A small protein that binds this site has to solve a problem of mixed chemistry. The target, a GntR family transcriptional regulator from Actinomycetes, presents helices in which small alanines and other nonpolar residues lie among charged arginines and glutamates, next to a strand and loop with exposed backbone. A binder must cover the nonpolar patches while leaving the polar groups with either a partner or access to water.

Target sequence: MRIVVSNNADVPLYEQVAQQVKAAILRGELEDGAALPSVRGLARDLRISVITTTRAYAELAAEGFITNVPGKGAFVLPVDSDLVREQLLRRVEDGLVTAIDAARLARLGRDDLVEMLDALLAGDADDAAPSAGAERPAGATRTAAAR

Starting binder, 94 residues: RSIVEYLENLNLEELKALFERLEAYMEERDEDEDYDDDDDEEDQAIMFLYIYLYQLLNALEGDGFFRSESFEEYEELVDEYTGMDFFLEILAAR

Predicted complex (target, then binder):
């Protein structure tokens, strides 16, 4: 499991840690019953406070992703398929709300958003793309909104 | 007379103040470099108390995602593993 944190994100550090651990669990990278690093060890590795890693683990425990075993540490709990689906749907919904809020400020309409969504989905789904030519136009303004 | 019973009798403002005191204690402990001496036992006690308080505050503020099984689990862990003497030590910290 690899965790990367940034002070430049709009998300608090503890939430960045919690979200990345949760994502690793949901995609099966961390198996059911796997041991998590200690909060102190993780804090040292990431160069963040123990409070931050402790709070991240508190959120994961509250959501039912991990349990603490006295004397042994924190362990991944089995994730039921309905829980996985619910969590993923909430993440999709949150992303769409954020995008809609930004689009409203930029005065983008529904058709603009759908065009952007289609372009993003085609970029990931298209595995048959040939080698691109050497020239890349500098004027692709809509690509920056995808980040 | 349990730690959980004491905590359940605090109002939201008092619980927030206690949570801040716990975080101050954790910062002081982290700077003190004695984590190698008692890192399993005291770290465990602090972890259980922190998780319980975090869940309790979220429930009282009405915005937390909670599983009731997790909440009950940490009630038992706090009462069993934090200990009243250590809890009072944390309360006496700045």
């Amino acid at each position: 499991m690899r965790i990367v944190v940034s002070n430049n994100a709009d998300v608090p550090l503890y939430e960045q840690v919690a979200q990345q651990v949760k994502a690793a669990i949901l995609r099966g990278e961390l198996e059911d019953g796997a041991a998590l690093p200690s909060v102190r060890g993780l804090a040292r590795d990431l160069r963040i406070s123990v409070i931050t890693t402790t709070r991240a683990y508190a959120e994961l425990a509250a959501e039912g992703f991990i349990t603490n075993v006295p004397g042994k540490g924190a362990f991944v709990l089995p994730v039921d398929s309905d829980l996985v689906r619910e969590q993923l749907l909430r993440r999709v919904e949150d992303g769409l709300v954020t995008a809609i809020d930004a689009a409203r400020l930029a005065r983008l309409g529904r058709d603009d958003l759908v065009e952007m969504l289609d372009a993003l989905l085609a970029g990931d789904a298209d595995d048959a793309a040939p080698s691109a030519g050497a020239e890349r136009p500098a004027g692709a303004t809509r690509t920056a909104a995808a980040r | 007379r349990s730690i959980v019973e004491y905590l359940e009798n605090l109002n939201l403002e008092e619980l927030k103040a206690l949570f801040e005191r716990l975080e101050a204690y954790m910062e002081e402990r982290d700077e003190d470099e004695d984590y190698d001496d008692d890192d399993d036992e005291e770290d465990q006690a602090i972890m259980f108390l922190y998780i319980y308080l975090y869940q309790l505050l979220n429930a009282l503020e009405g915005d937390g995602f909670f599983r009731s099984e997790s909440f009950e689990e940490y009630e038992e862990l706090v009462d069993e593993y934090t200990g009243m003497d250590f809890f009072l030590e944390i309360l006496a910290a700045r």

The binder faces the site mainly with its second, third and fourth helices. Each variant is built on the running best and compared with it. All structures and binding changes here come from computation on predicted interfaces, and none is measured.

## Variant 1: Y54N

Once Y54N is made, the binder is predicted to grip the target more loosely than the running best, which is the starting design. Binder Tyr54, on helix 3, lies against the target's Arg55, Ala58 and Glu59. Asparagine only grazes the last two. An aromatic ring can cover both an alanine methyl and the aliphatic stems of charged residues, and the short amide probably leaves that surface bare. Tyr54 stays.

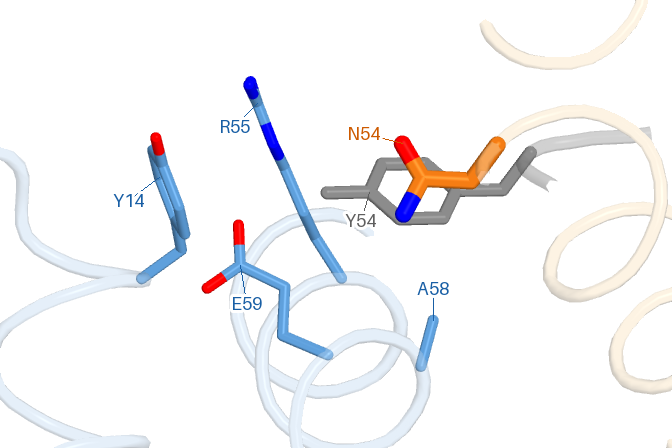
Y54N near target Tyr14, Arg55, Ala58 and Glu59, with the old side chain in gray, the new one in orange and target residues in blue. Here and below, any dashes link polar atoms that lie close in one sampled model; the text counts only contacts that most of the models share.

## Variant 2: L77F

The predicted binding outlook for L77F is negative. On binder helix 4, leucine and phenylalanine both rest against the target's loop residue Pro70. Elsewhere, binder Met47 gains target Tyr57 and binder Tyr54 trades its contact with target Arg55 for a hydrogen bond to Glu59. Binder Gln44 loses Pro70, and binder Ser70 loses its hydrogen bond to the target's Ala61 backbone. The larger ring may disturb its neighbours without finding a new partner, and Leu77 is retained.

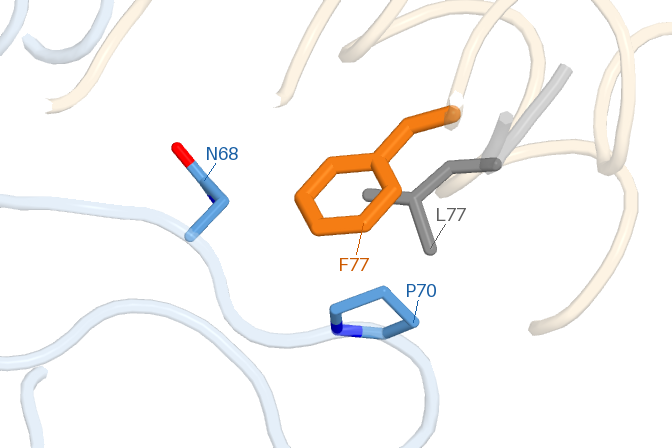
L77F beside target Asn68 and Pro70.

## Variant 3: E23R

Once E23R is introduced, the design is expected to become a weaker binder. Glu23, on binder helix 2, touches target Ile51. Arginine gives up that contact and brings a positive charge close to target Arg55, while binder Gln44 slips off target Pro70. Repulsion between the arginines is a likely cause, so Glu23 remains.

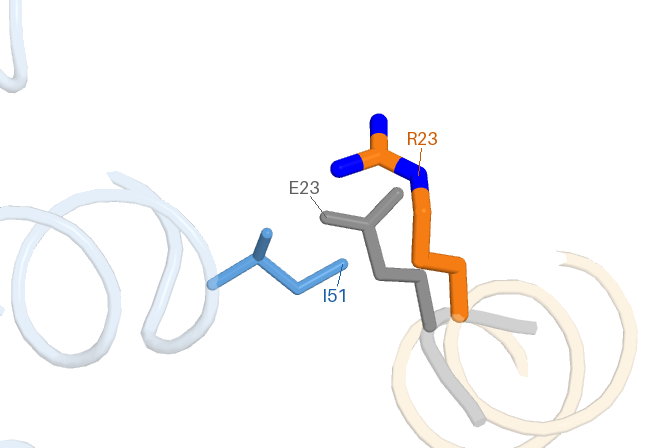
E23R beside target Ile51.

## Variant 4: F65I

Modelled binding with F65I holds. Phe65, in the binder loop between helices 3 and 4, only brushes target Gln87 and Arg90, whereas isoleucine settles against target Glu63. Binder Met47 gains target Tyr57, but binder Tyr35 and Tyr54 lose target Arg40 and Arg55, respectively. These exchanges appear to cancel, and the mutation is not adopted.

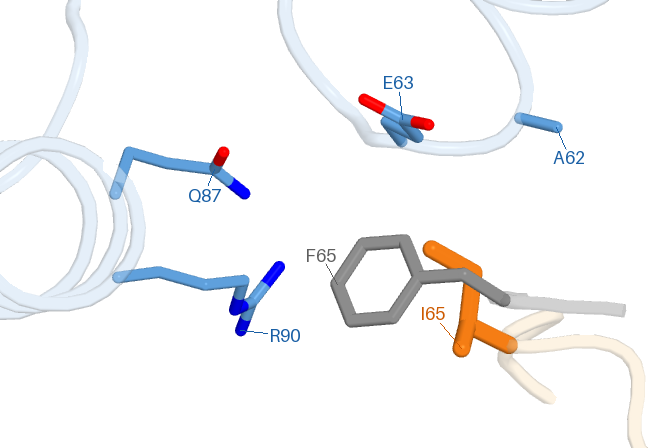
F65I with target Ala62, Glu63, Gln87 and Arg90.

## Variant 5: Y81L

With Y81L, the binder is predicted to grip the target far more loosely than the running best does. Tyr81, on binder helix 4, sits against target Pro70, and leucine hardly reaches it. Binder Tyr35 also loses target Arg40, and the hydrogen bonds from binder Ser70 and Glu73 to the target's Ala61 backbone and Thr67 disappear. Aromatic faces pair well with proline rings, so this pairing may steady the whole helix. Tyr81 is kept.

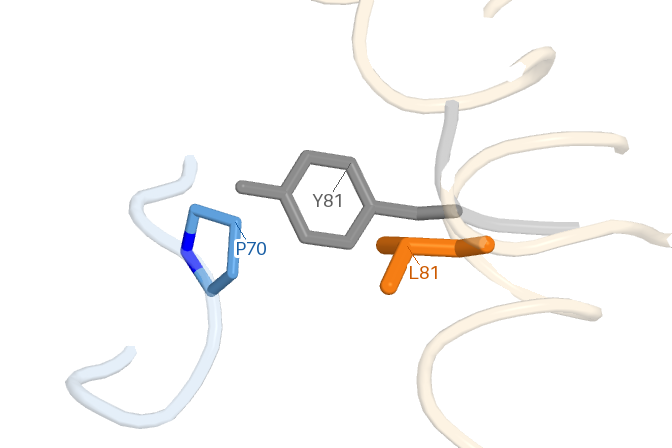
Y81L beside target Pro70.

## Variant 6: Y74H

For Y74H, the computed binding outlook is neutral. Tyr74, on binder helix 4, contacts target Ala61 and Asn68 and hydrogen bonds to both the side chain and the backbone of Asn68. Histidine keeps only the side-chain hydrogen bond. A smaller polar ring that still engages Asn68 seems sufficient, although the contacts do not explain why the losses cost so little. The running best keeps Tyr74.

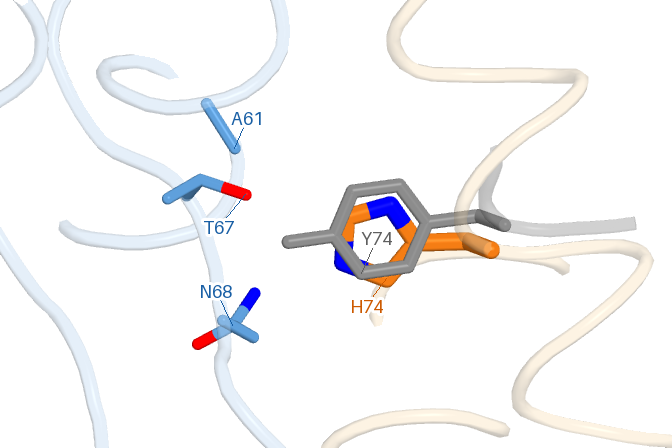
Y74H with target Ala61, Thr67 and Asn68.

## Variant 7: R67E

R67E is predicted to make the design neither a tighter nor a weaker binder. Arg67, in the binder loop before helix 4, touches target Leu83, while glutamate finds no lasting partner. Since even a charge reversal is tolerated, the Leu83 contact probably contributes little in this design. The mutation is set aside.

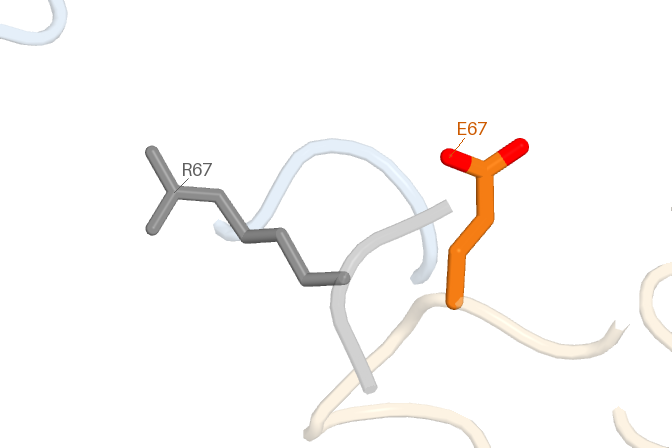
R67E, with the old binder laid onto the new pose and no target residue near enough to draw.

## Variant 8: Y54Q

Predicted binding with Y54Q worsens. Glutamine is longer than asparagine, yet it too merely skims target Ala58 and Glu59 and loses the contact that binder Tyr54 makes with target Arg55. Binder Met47 also shifts from target Val39 to Tyr57 and Asn68. Added length evidently does not replace the broad face of a ring, and Tyr54 stays.

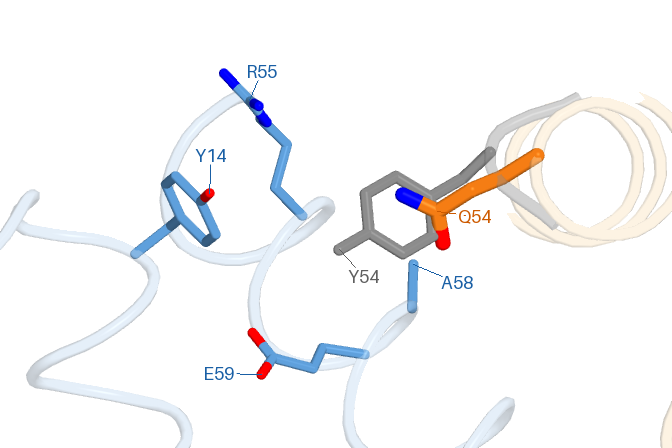
Y54Q near target Tyr14, Arg55, Ala58 and Glu59.

## Variant 9: Y54E

Once Y54E is made, the modelled grip on the target is looser than that of the running best. Glutamate forms a salt bridge with target Arg55 but gives up the tyrosine's contacts with target Ala58 and Glu59, and the pose shifts. Binder Asp39 replaces Asp30 in pairing with target Arg40, and binder Met26 moves from target Thr54 to Val50. Binder Gln44 gains a hydrogen bond to the target's Val69 backbone, while binder Met47 leaves target Val39.

Asparagine, glutamine and glutamate all point to the same inference: surface coverage matters here, and an attractive charge does not compensate for losing it. Tyr54 is retained.

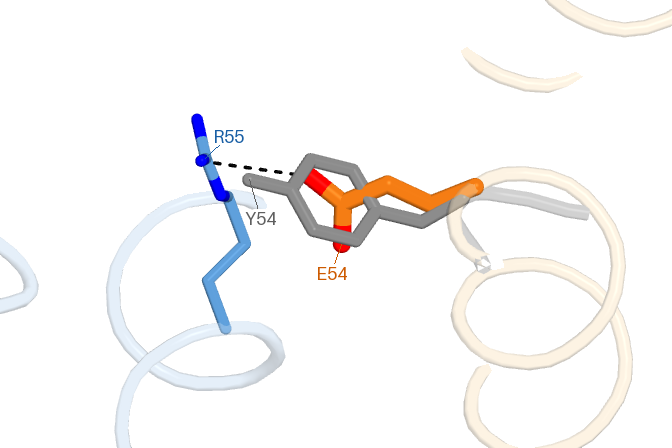
Y54E beside target Arg55, with the old binder laid onto the new pose.

## Variant 10: D43E

The binding outlook predicted for D43E is neutral. Asp43, on binder helix 3, forms a salt bridge with target Arg40, and glutamate preserves it. The flexible arginine can presumably accommodate an extra methylene in its partner. Asp43 remains in the running best.

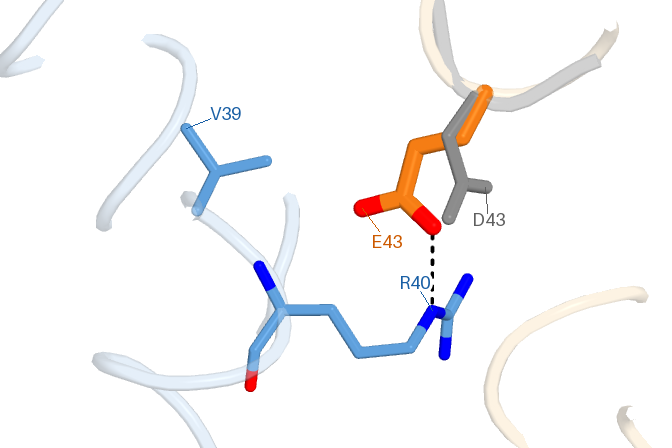
D43E with target Val39 and Arg40.

## Variant 11: Y50Q

Once Y50Q is introduced, the design is expected to become a much weaker binder. Tyr50, on binder helix 3, spreads across target Thr54, Arg55 and Ala58. With glutamine, no bound arrangement is predicted reliably, so new contacts cannot be described. The ring likely acts as an anchor against this target helix, a job for which a flexible amide is poorly suited. Tyr50 is kept.

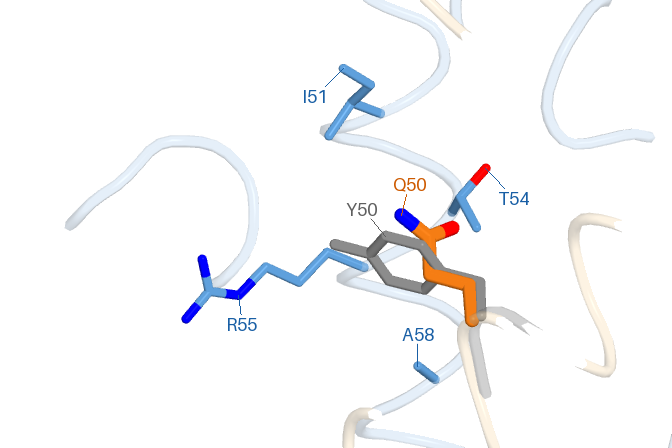
Y50Q near target Ile51, Thr54, Arg55 and Ala58, with the variant laid onto the earlier design's pose.

## Variant 12: F66V

Computed binding with F66V improves. Phe66, in the binder loop before helix 4, leans on target Ala62, whereas valine has no persistent contact with the target. The contacts therefore do not explain the gain. A smaller side chain might let the loop settle more easily, but that is conjecture. F66V is carried forward as the new running best.

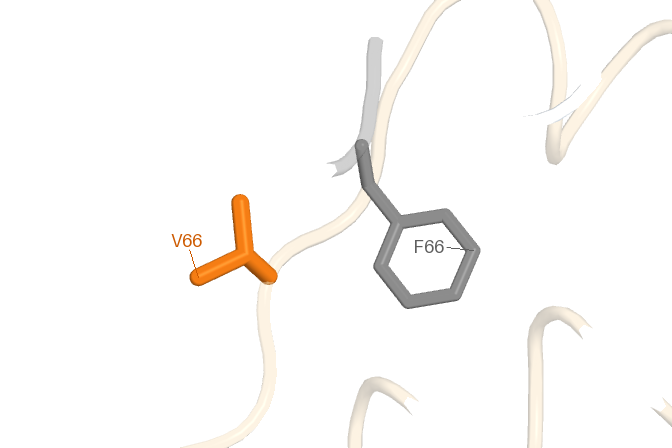
F66V, with the old binder laid onto the new pose and no target residue near enough to draw.

## Variant 13: Y81M

With Y81M added, the binder is predicted to grip the target far more loosely than the running best, which now carries F66V. Like binder Tyr81, methionine reaches target Pro70. Binder Met47 gains target Asn68, but binder Glu23 loses target Ile51 and binder Glu73 loses its hydrogen bond to target Thr67. Taken with Y81L, this suggests that touching the proline is not enough, and that the flat, rigid ring or its hydroxyl supplies something aliphatic chains lack. Tyr81 stays.

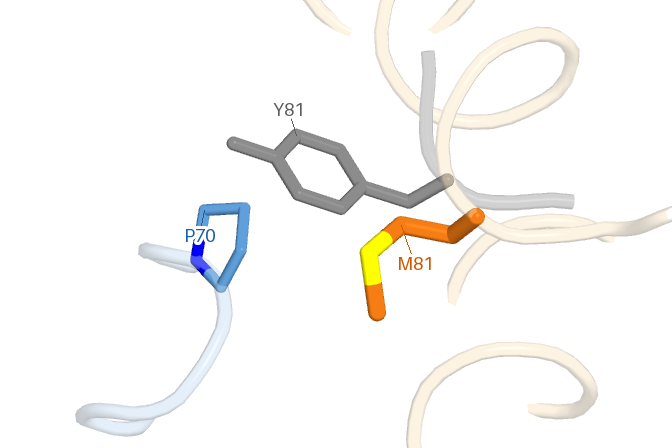
Y81M beside target Pro70.

## Variant 14: I51W

For I51W, the predicted binding outlook is strongly negative. In the running best, Ile51 on binder helix 3 meets target Ala58. Tryptophan keeps that contact and extends to target Tyr57, Ala61, Ile66, Thr67 and Asn68. Binder Phe65 gains target Ala62, while binder Glu73 loses its hydrogen bond to target Thr67. More contact need not mean a better fit: the bulky indole may crowd the space between the target's helix and strand. Ile51 remains.

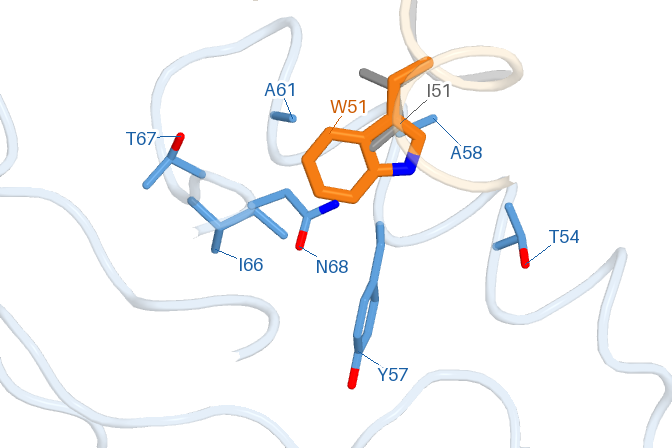
I51W among target Thr54, Tyr57, Ala58, Ala61, Ile66, Thr67 and Asn68.

## Variant 15: E73R

Once E73R is introduced, the design is predicted to become a tighter binder. Glu73, on binder helix 4, hydrogen bonds to target Thr67, whereas arginine bonds to the backbone of target Asn68. A long hydrogen-bond donor is well suited to an exposed strand carbonyl. Binder Arg67 also gains a contact with target Gly64 and a salt bridge with target Asp80, so the benefit may come partly from the neighbouring loop. E73R is carried forward.

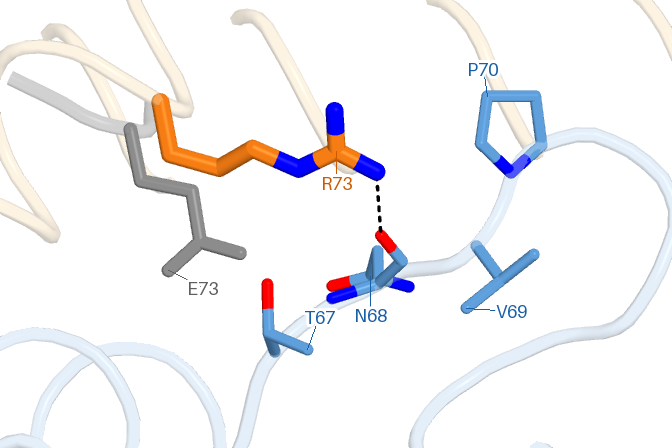
E73R with target Thr67, Asn68, Val69 and Pro70.

## What this target asks of a binder

The best design overall is F66V+E73R. It is predicted to bind far better than the starting design, and its interface is modelled with confidence.

Final sequence: RSIVEYLENLNLEELKALFERLEAYMEERDEDEDYDDDDDEEDQAIMFLYIYLYQLLNALEGDGFVRSESFERYEELVDEYTGMDFFLEILAAR

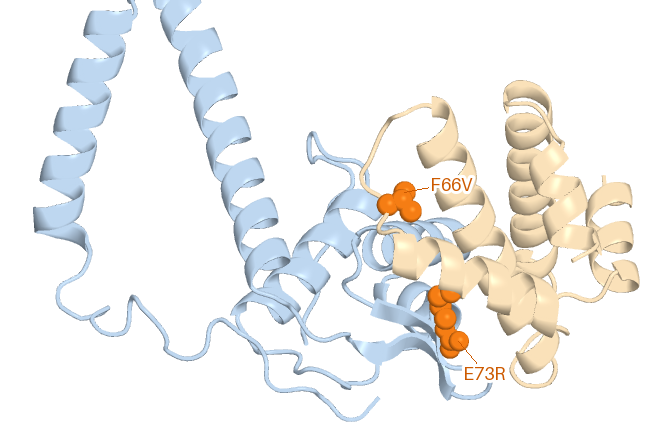
The final complex, with the target in pale blue, the binder in pale orange and the side chains that differ from the start as orange spheres.

The predictions favor broad aromatic side chains at the positions that appear to carry the interface. Binder Tyr50 and Tyr54 cover the target helix around Ala58, and binder Tyr81 meets target Pro70. The polar replacements tried at 50 and 54, and the aliphatic ones at 81, all weaken predicted binding. Beside these rings, moderate aliphatic side chains fare better than larger aromatics, with isoleucine preferred at binder position 51 and leucine at 77.

Among the polar contacts, the predictions favor arginine at binder position 73, reaching the target's Asn68 backbone. They accept tyrosine or histidine at 74 against Asn68, and either acid at 43 against target Arg40. In the binder loop, valine is preferred to phenylalanine at 66, while 65 and 67 tolerate the changes tried before F66V and E73R were in place. The changes to avoid are a positive charge at binder position 23 near target Arg55, extra bulk at 51 or 77, and trading away an anchoring tyrosine, even for a salt bridge.